Interviewer: The target is a tRNA/rRNA methyltransferase SpoU type domain-containing protein from Bacteria candidate phyla.

Target sequence: MEIHIVLDNIRSAFNVGSIFRSADGAGSVKKIYLCGITTQIDNPKLDKTALGATEMIPSEYYDTTMEAIEELKEKGIPMYSVELTPDAQNFQDIKYPEKIALIFGHEKRGVDEEILKKVDKTVYIPMRGKKESLNVANCASIMLYEITRE

Starting minibinder sequence: EWEEFFELAEEYGFDGLDLLTLISAVIDKLEDEGDEELAEAAQDLFDYFLYAFYVKGADVEDLADFDYEEFDGISDLLKYMYEIFEEYYEN

This is the structural model for those sequences.
């Protein structure tokens, strides 16, 4: 399986580092795309939370998320956003392709609307309670383990 | 105490995903309050449960048997689990 992770303007270096750790732990992650305001791997705060995972998982910084999206389209890699939208499907009801890009968004705003228009599918993690959104790093962890558990 | 919490979660029909999302809400609350040390403990618990559910095939009942006293800060964490449960899930 080949997984690409796109971080659409993630604010917190703590969350970025946690996502690197989850990617290393789950396996099958080929590249992390650090887009827009998302921190780059030279940030010392990232080193503390990633615990060496930035050396294990390839990553690249992109000035905009759209640049990362266009690269993935050129490679023919299906792109799924992880976001609660009216047309999102339950993440557990999906047969995932062998190559996939997962797009995670801003802690408060979610995935940018322009990006949502460009993706092939949107999935969501169901939440029973009144909380409307999941922490983005925990969301990535759950998605990665669900997709790779086969 | 932890056993009682897991019995309550089972009575509400929680599965592993429900528990993971509840712990995630606890982490967010602790980060918002600035308690980074306890938030880190909650993250360790999240990672343990994630592995148990997705790799070991455990269910919520299996987690009730774990020795939670081995986690640092675990007593303080339990009260947040109850607070989030009551705030987000009971009403």
């Amino acid at each position: 399986m080949e997984i690409h992770i796109v971080l659409d303007n993630i604010r917190s270096a703590f969350n970025v580092g946690s996502i690197f750790r989850s990617a290393d732990g789950a396996g099958s992650v080929k590249k992390i795309y650090l887009c827009g305001i998302t921190t780059q791997i030279d940030n010392p705060k990232l080193d503390k939370t990633a615990l060496g995972a930035t050396e294990m998982i390839p990553s690249e910084y992109y000035d905009t998320t759209m640049e990362a999206i266009e690269e993935l389209k050129e490679k023919g890699i299906p792109m799924y956003s992880v976001e609660l939208t009216p047309d999102a499907q339950n993440f557990q009801d999906i047969k995932y392709p062998e190559k996939i890009a997962l797009i995670f968004g801003h802690e408060k705003r979610g995935v940018d609307e322009e990006i949502l228009k460009k993706v092939d599918k949107t999935v969501y993690i169901p939440m029973r309670g009144k909380k409307e959104s999941l922490n983005v790093a925990n969301c990535a962890s759950i998605m990665l383990y669900e997709i790779t558990r086969e | 105490e932890w056993e009682e919490f897991f019995e309550l979660a089972e009575e509400y029909g929680f599965d592993g995903l429900d528990l993971l999302t509840l712990i995630s809400a606890v982490i967010d609350k602790l980060e918002d309050e600035g308690d980074e040390e306890l938030a880190e403990a909650a993250q360790d618990l999240f990672d343990y449960f994630l592995y148990a559910f997705y790799v070991k095939g455990a269910d919520v009942e299996d987690l009730a048997d774990f020795d939670y006293e081995e986690f640092d800060g675990i007593s303080d964490l339990l009260k947040y689990m109850y607070e989030i449960f009551e705030e987000y899930y009971e009403n």

Designer: All the structures and binding changes here are computed predictions, not measurements.

Interviewer: How does changing the binder's leucine 50 to phenylalanine alter the interaction?

Designer: The predicted interaction is greatly diminished. Leu50, in helix 3, rests against the target's Ser141, Ile142 and Tyr145, whereas the mutant finds no reliable binding position. A rigid ring is probably too bulky there.

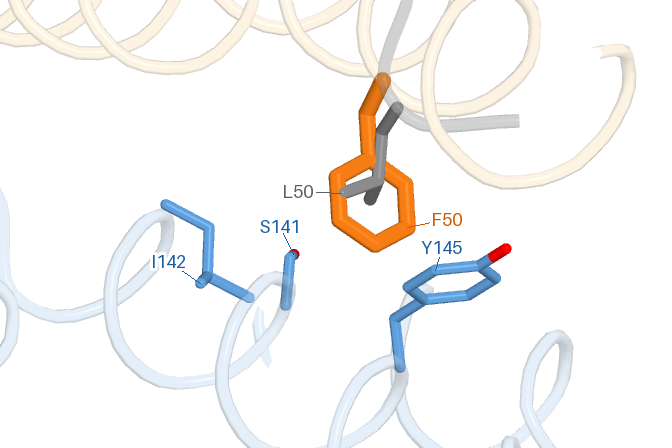
Leucine 50 to phenylalanine, with the old side chain gray, the new one orange, and target Ser141, Ile142 and Tyr145 blue. These views use one predicted model apiece and draw its polar contacts as dashes; some don't hold up in repeat predictions, and the text doesn't count them.

Interviewer: Might serine 24 to isoleucine with tyrosine 54 to glutamine bind more poorly?

Designer: Yes, far poorer binding is expected. Ser24, in helix 2, hydrogen-bonds to target Asn138. Tyr54, in helix 3, lies against target Tyr145, Glu146 and Arg149 and hydrogen-bonds to that glutamate. The mutant has no dependable placement, and losing either the small hydroxyl or the broad ring could be responsible.

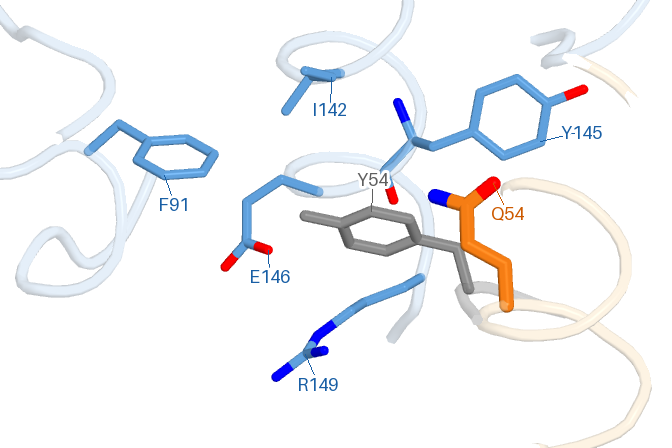
Tyrosine 54 to glutamine, overlaid on the earlier design's pose, near target Tyr145, Glu146 and Arg149.

Interviewer: Would you expect threonine 21 to phenylalanine with isoleucine 27 to glutamate to help?

Designer: No, predicted engagement is about the same. In helix 2, Phe21 keeps threonine's contacts with target Met127 and Leu134 and adds Ile125, Pro126 and Ile142. Glu27 hydrogen-bonds to target Asn138, which isoleucine only grazes. The extra contacts bring no evident net benefit.

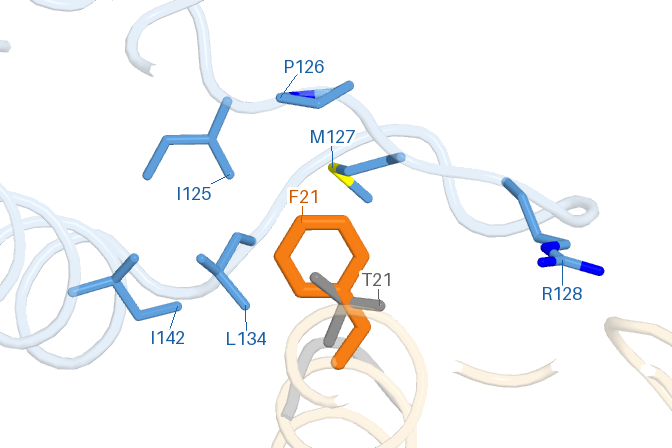
Threonine 21 to phenylalanine among target Ile125, Pro126, Met127, Leu134 and Ile142.

Interviewer: Does aspartate 28 to glutamate with tyrosine 54 to asparagine weaken or strengthen binding?

Designer: It sharply weakens predicted binding. Asp28, in helix 2, forms a salt bridge with target Lys131 and a hydrogen bond with Asn135, but the mutant's contacts are uncertain. Removing the Tyr54 ring from the target's helix is again a suspect, though the longer acid may also fit poorly.

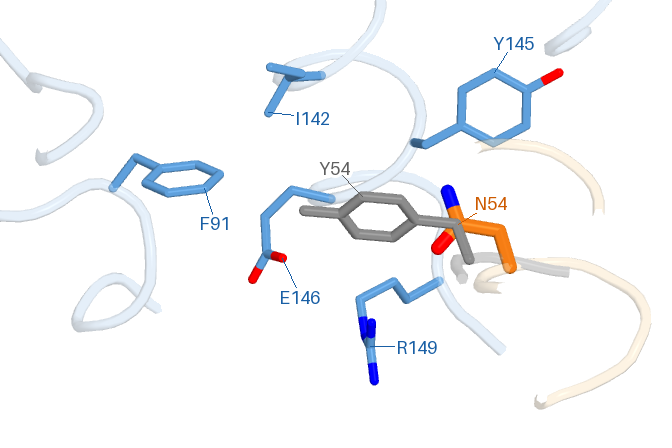
Tyrosine 54 to asparagine beside target Tyr145, Glu146 and Arg149.

Interviewer: In deciding what to keep, should we expect tyrosine 89 to phenylalanine to bind worse than the current lead?

Designer: No, it should bind about the same, so the starting design stays. Tyr89, in helix 5, leans on target Arg128. Phenylalanine makes no lasting contact, while binder Phe46 picks up target Ser141. The hydroxyl appears dispensable.

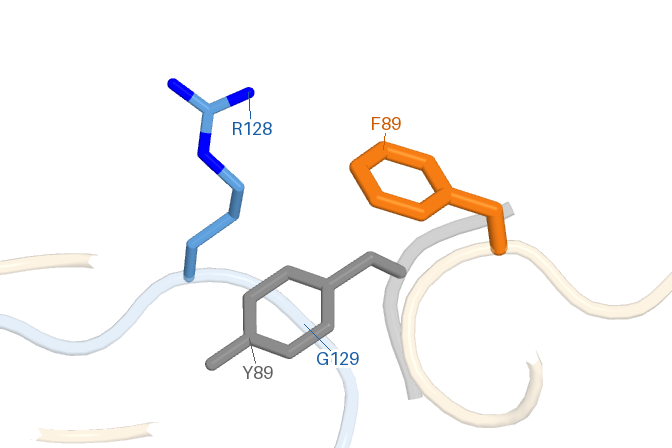
Tyrosine 89 to phenylalanine near target Arg128 and Gly129.

Interviewer: Tell me if glycine 13 to proline with glutamine 43 to asparagine compromises binding.

Designer: It doesn't; predicted binding strengthens, and this mutant becomes the current lead. Pro13 keeps glycine's backbone hydrogen bond to target Arg128 and may stiffen its loop. In helix 3, the shorter Asn43 preserves the hydrogen bond to target Asn138 and adds contact with target Phe14. Binder Asp28 also gains a bond to the backbone of target Asn135. Either mutation could supply the benefit.

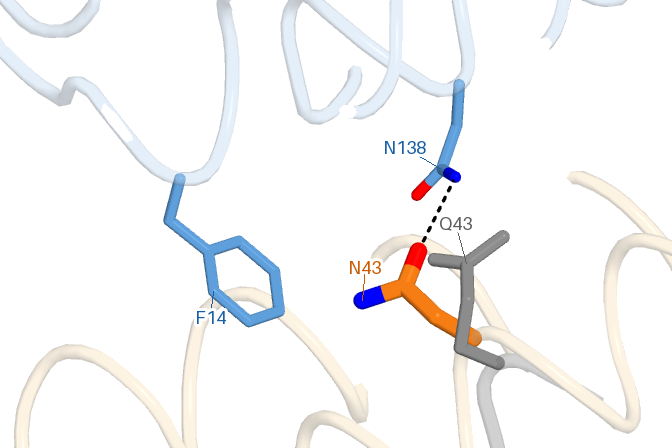
Glutamine 43 to asparagine with target Phe14 and Asn138.

Interviewer: How does glutamate 31 to serine with alanine 39 to lysine alter the interaction?

Designer: The modelled interaction is diminished. Glu31, in helix 2, lies against target Phe14, and serine loses that contact. Lys39, in helix 3, reaches the same ring where alanine does not, but apparently fails to compensate. The two effects cannot be separated.

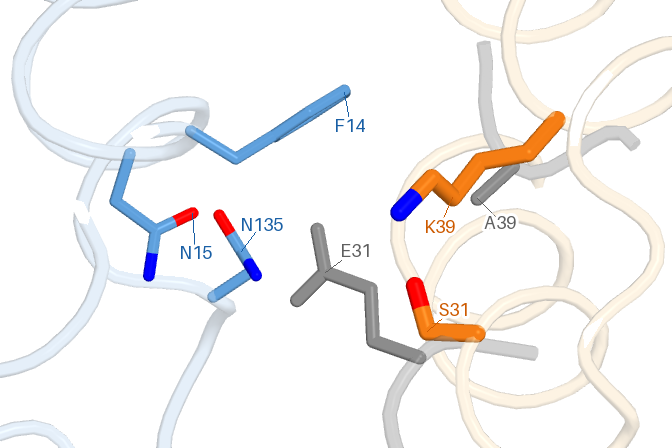
Glutamate 31 to serine and alanine 39 to lysine near target Phe14, Asn15 and Asn135.

Interviewer: Might serine 24 to histidine with phenylalanine 46 to tyrosine bind more poorly?

Designer: Yes, much poorer binding is expected, and no convincing complex emerges. In the current lead, Ser24 hydrogen-bonds to target Asn138 and the Asn135 backbone, while Phe46, in helix 3, nestles against target Asn138, Ser141 and Ile142. Both mutations add bulk around the same asparagine, so crowding is plausible.

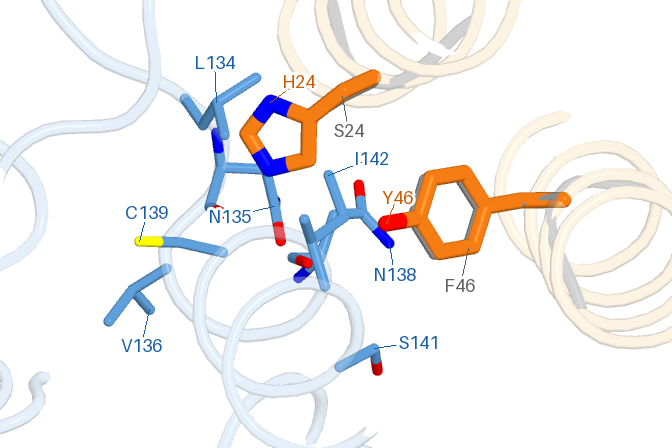
Serine 24 to histidine and phenylalanine 46 to tyrosine, overlaid on the earlier design's pose, near target Asn135, Asn138, Ser141 and Ile142.

Interviewer: Would isoleucine 27 to threonine with aspartate 44 to glutamate help the binder engage?

Designer: No, engagement seems unaffected in the prediction. Ile27 only brushes target Asn135 and Asn138, as Asp44, in helix 3, does target Arg21. Neither replacement holds a contact. Binder Ser24 and Asp28 also lose hydrogen bonds to target Asn135, at little apparent cost.

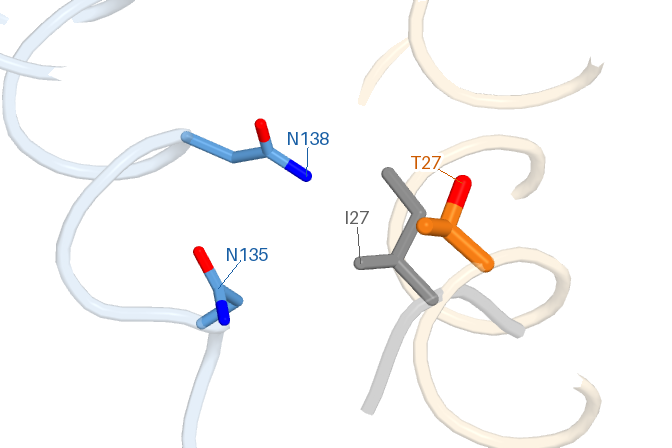
Isoleucine 27 to threonine beside target Asn135 and Asn138.

Interviewer: Does aspartate 18 to tyrosine with serine 24 to glutamine weaken or strengthen binding?

Designer: It greatly weakens computed binding, leaving the binder's position uncertain. Asp18, in helix 2, forms a salt bridge with target Arg128, which neutral tyrosine cannot do. Glutamine can hydrogen-bond, but may be too long for serine's place beside target Asn138. Either could explain the loss.

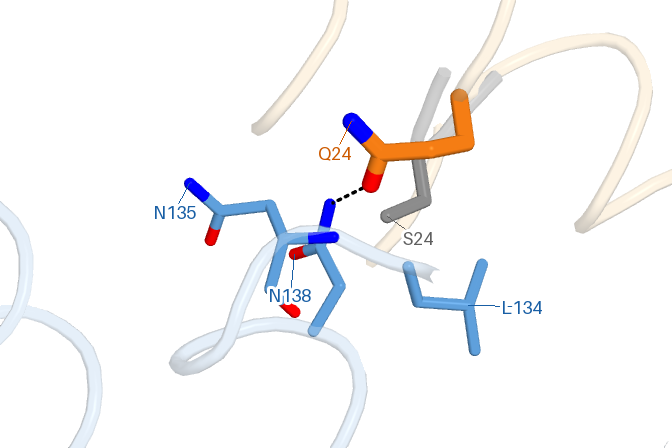
Serine 24 to glutamine with target Leu134, Asn135 and Asn138.

Interviewer: Should the leucine 50 to valine mutant bind worse than the current lead?

Designer: Yes, it is predicted to bind worse. The shorter valine keeps target Ile142 and Tyr145 but loses Ser141. Binder Leu17 also leaves target Phe91 and Ile142, and Pro13 loses its bond to target Arg128. New contacts, including a salt bridge from binder Asp15 to that arginine, apparently do not make up the difference.

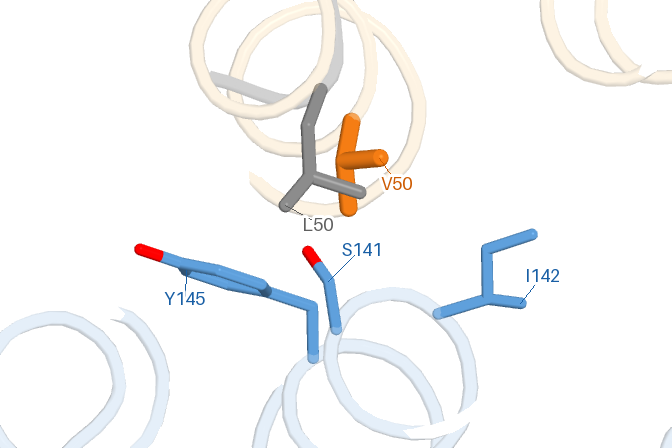
Leucine 50 to valine beside target Ser141, Ile142 and Tyr145.

Interviewer: Tell me if alanine 25 to glutamate with leucine 50 to asparagine compromises binding.

Designer: Yes, predicted binding is severely compromised, with no trustworthy bound arrangement. Ala25, in helix 2, only skims target Lys131. Asparagine puts a polar amide where leucine covers target Ile142 and Tyr145, which is probably costly, although the glutamate may contribute.

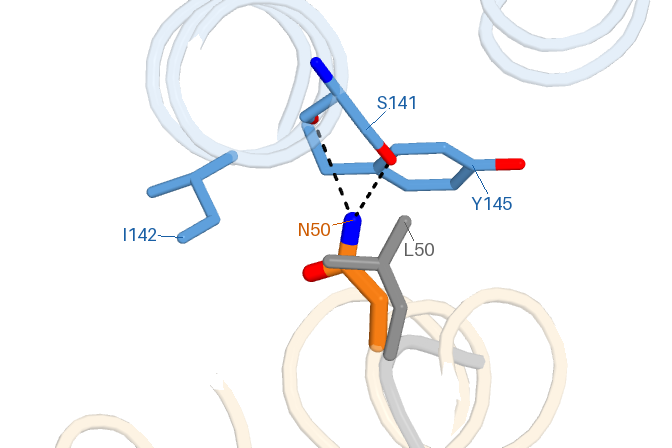
Leucine 50 to asparagine with target Ser141, Ile142 and Tyr145.

Interviewer: How does aspartate 47 to asparagine alter the interaction?

Designer: It leaves the predicted interaction essentially unaltered. Asp47, in helix 3, forms a salt bridge with target Arg21, whereas neutral asparagine just grazes target Ser141. Binder Asn43 gains a hydrogen bond to target Ser18, so the bridge may be either minor or compensated.

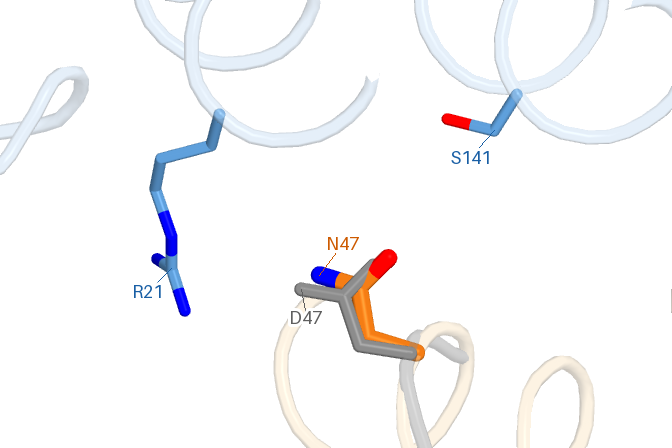
Aspartate 47 to asparagine near target Arg21 and Ser141.

Interviewer: Might leucine 50 to tyrosine bind more poorly?

Designer: Yes, far poorer binding is expected. Leucine's fit against target Ser141, Ile142 and Tyr145 gives way to a poorly defined complex. Together with the phenylalanine mutant, this suggests that the site has no room for an aromatic ring.

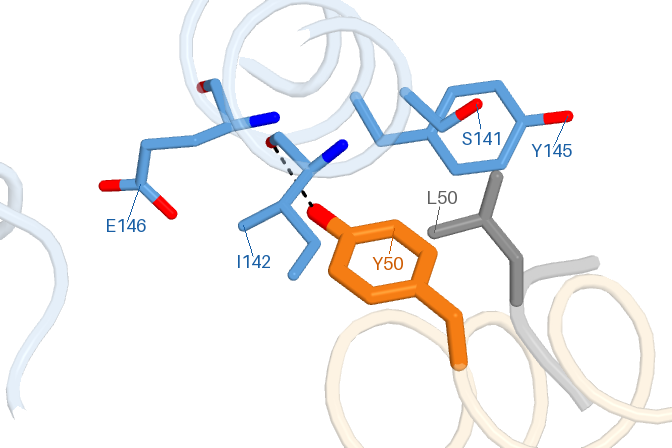
Leucine 50 to tyrosine among target Ser141, Ile142, Tyr145 and Glu146.

Interviewer: Would you expect proline 13 to aspartate with isoleucine 27 to leucine to help?

Designer: No, it is predicted to hinder engagement. Asp13 retains the backbone bond to target Arg128, and Leu27 remains at the fringe of target Asn135 and Asn138. Other contacts come and go without clearly explaining the result. Losing proline's rigidity is one possibility.

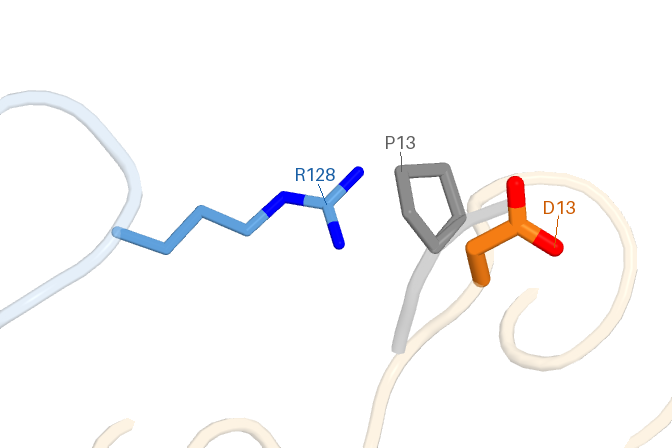
Proline 13 to aspartate beside target Arg128.

Interviewer: Does glutamate 31 to leucine weaken or strengthen binding?

Designer: It strengthens predicted binding and joins the current lead. Both residues touch target Phe14, but nonpolar leucine probably suits that ring better than a charged side chain does. Binder Ala39 now meets the ring too, Glu36 pairs with target Lys45, and Asn43 hydrogen-bonds to target Ser18. The gain comes despite Asp28 losing its salt bridge to target Lys131.

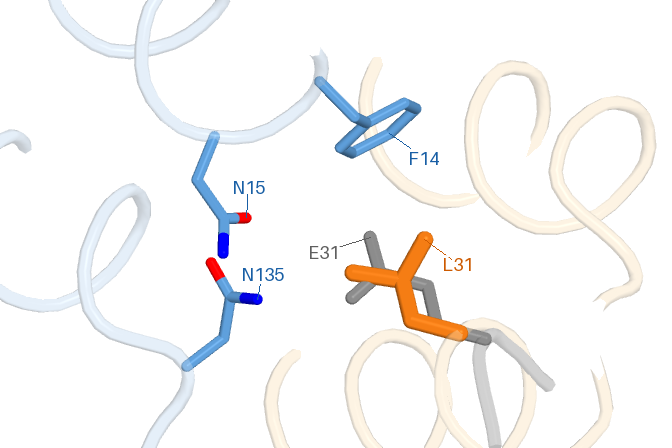
Glutamate 31 to leucine with target Phe14, Asn15 and Asn135.

Interviewer: Should aspartate 28 to asparagine with leucine 50 to valine bind worse than the current lead?

Designer: No, it is expected to bind better, and both mutations are kept. Asp28 hydrogen-bonds to target Ser133 and touches Asn135. Asn28 keeps these contacts and adds bonds to the target's Asn135 and the backbone of Ser133 and Leu134, plausibly because an amide can donate as well as accept hydrogen bonds. Val50 retains only target Tyr145. Valine alone was unfavorable earlier, which points toward Asn28, but that was in a different background.

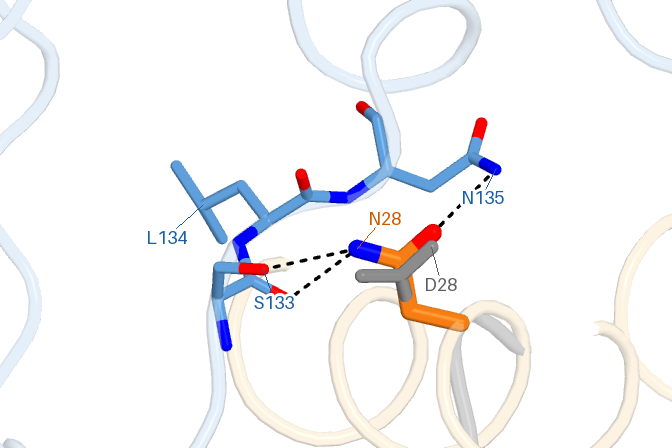
Aspartate 28 to asparagine beside target Ser133, Leu134 and Asn135.

Interviewer: Tell me if isoleucine 27 to histidine compromises binding.

Designer: Yes, modelled binding is badly compromised. Histidine keeps the contact with target Asn135 and adds a hydrogen bond to Asn138. However, binder Asn28 loses its hydrogen bond to the side chain of target Ser133, Leu17 leaves target Ile142, and Ala25 leaves target Glu132. Despite new contacts elsewhere, the ring may shift helix 2 unfavorably.

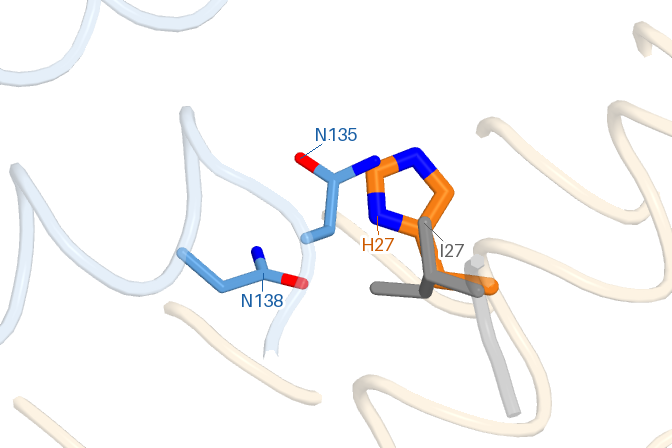
Isoleucine 27 to histidine near target Asn135 and Asn138.

Interviewer: Which design is best overall?

Designer: The one combining glycine 13 to proline, aspartate 28 to asparagine, glutamate 31 to leucine, glutamine 43 to asparagine and leucine 50 to valine. It is predicted to bind far better than the start, with a confidently modelled interface.

Final sequence: EWEEFFELAEEYPFDGLDLLTLISAVINKLLDEGDEELAEAANDLFDYFVYAFYVKGADVEDLADFDYEEFDGISDLLKYMYEIFEEYYEN

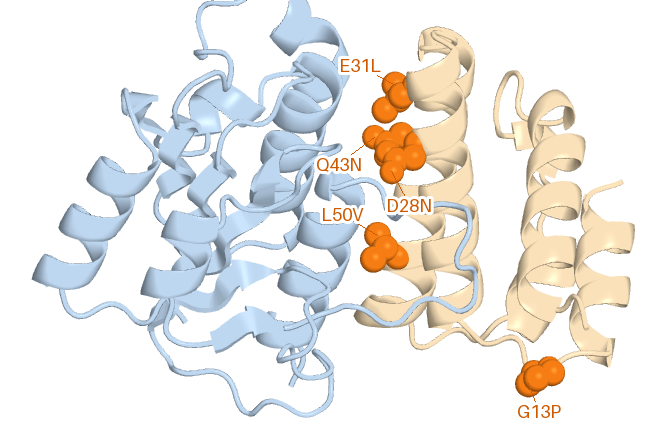
The final complex, with the target pale blue, the binder pale orange, and side chains that differ from the start as orange spheres.

Interviewer: What does this target want from a binder?

Designer: The predictions favor an interface carried by binder helices 2 and 3. Leucine at 31 suits target Phe14, while binder Leu17, Leu20 and Phe46 give nonpolar cover to target Ile142. Against target Tyr145, they favor an aliphatic residue at 50, leucine or, in the final background, valine, and probably tyrosine at 54.

Between these patches, they favor compact, neutral hydrogen-bonding groups: Ser24 and Asn43 at target Asn138, and Asn28 along target Ser133 to Asn135. Binder Asp18 and the Pro13 backbone hold target Arg128.

They argue against aromatics at 50 and histidine at 27. Enlarging Ser24, replacing Tyr54 with an amide or making position 50 polar also looks risky, though those mutations appear only in pairs. Extra contacts are not enough: a new side chain seems to need to fit without dislodging its neighbors.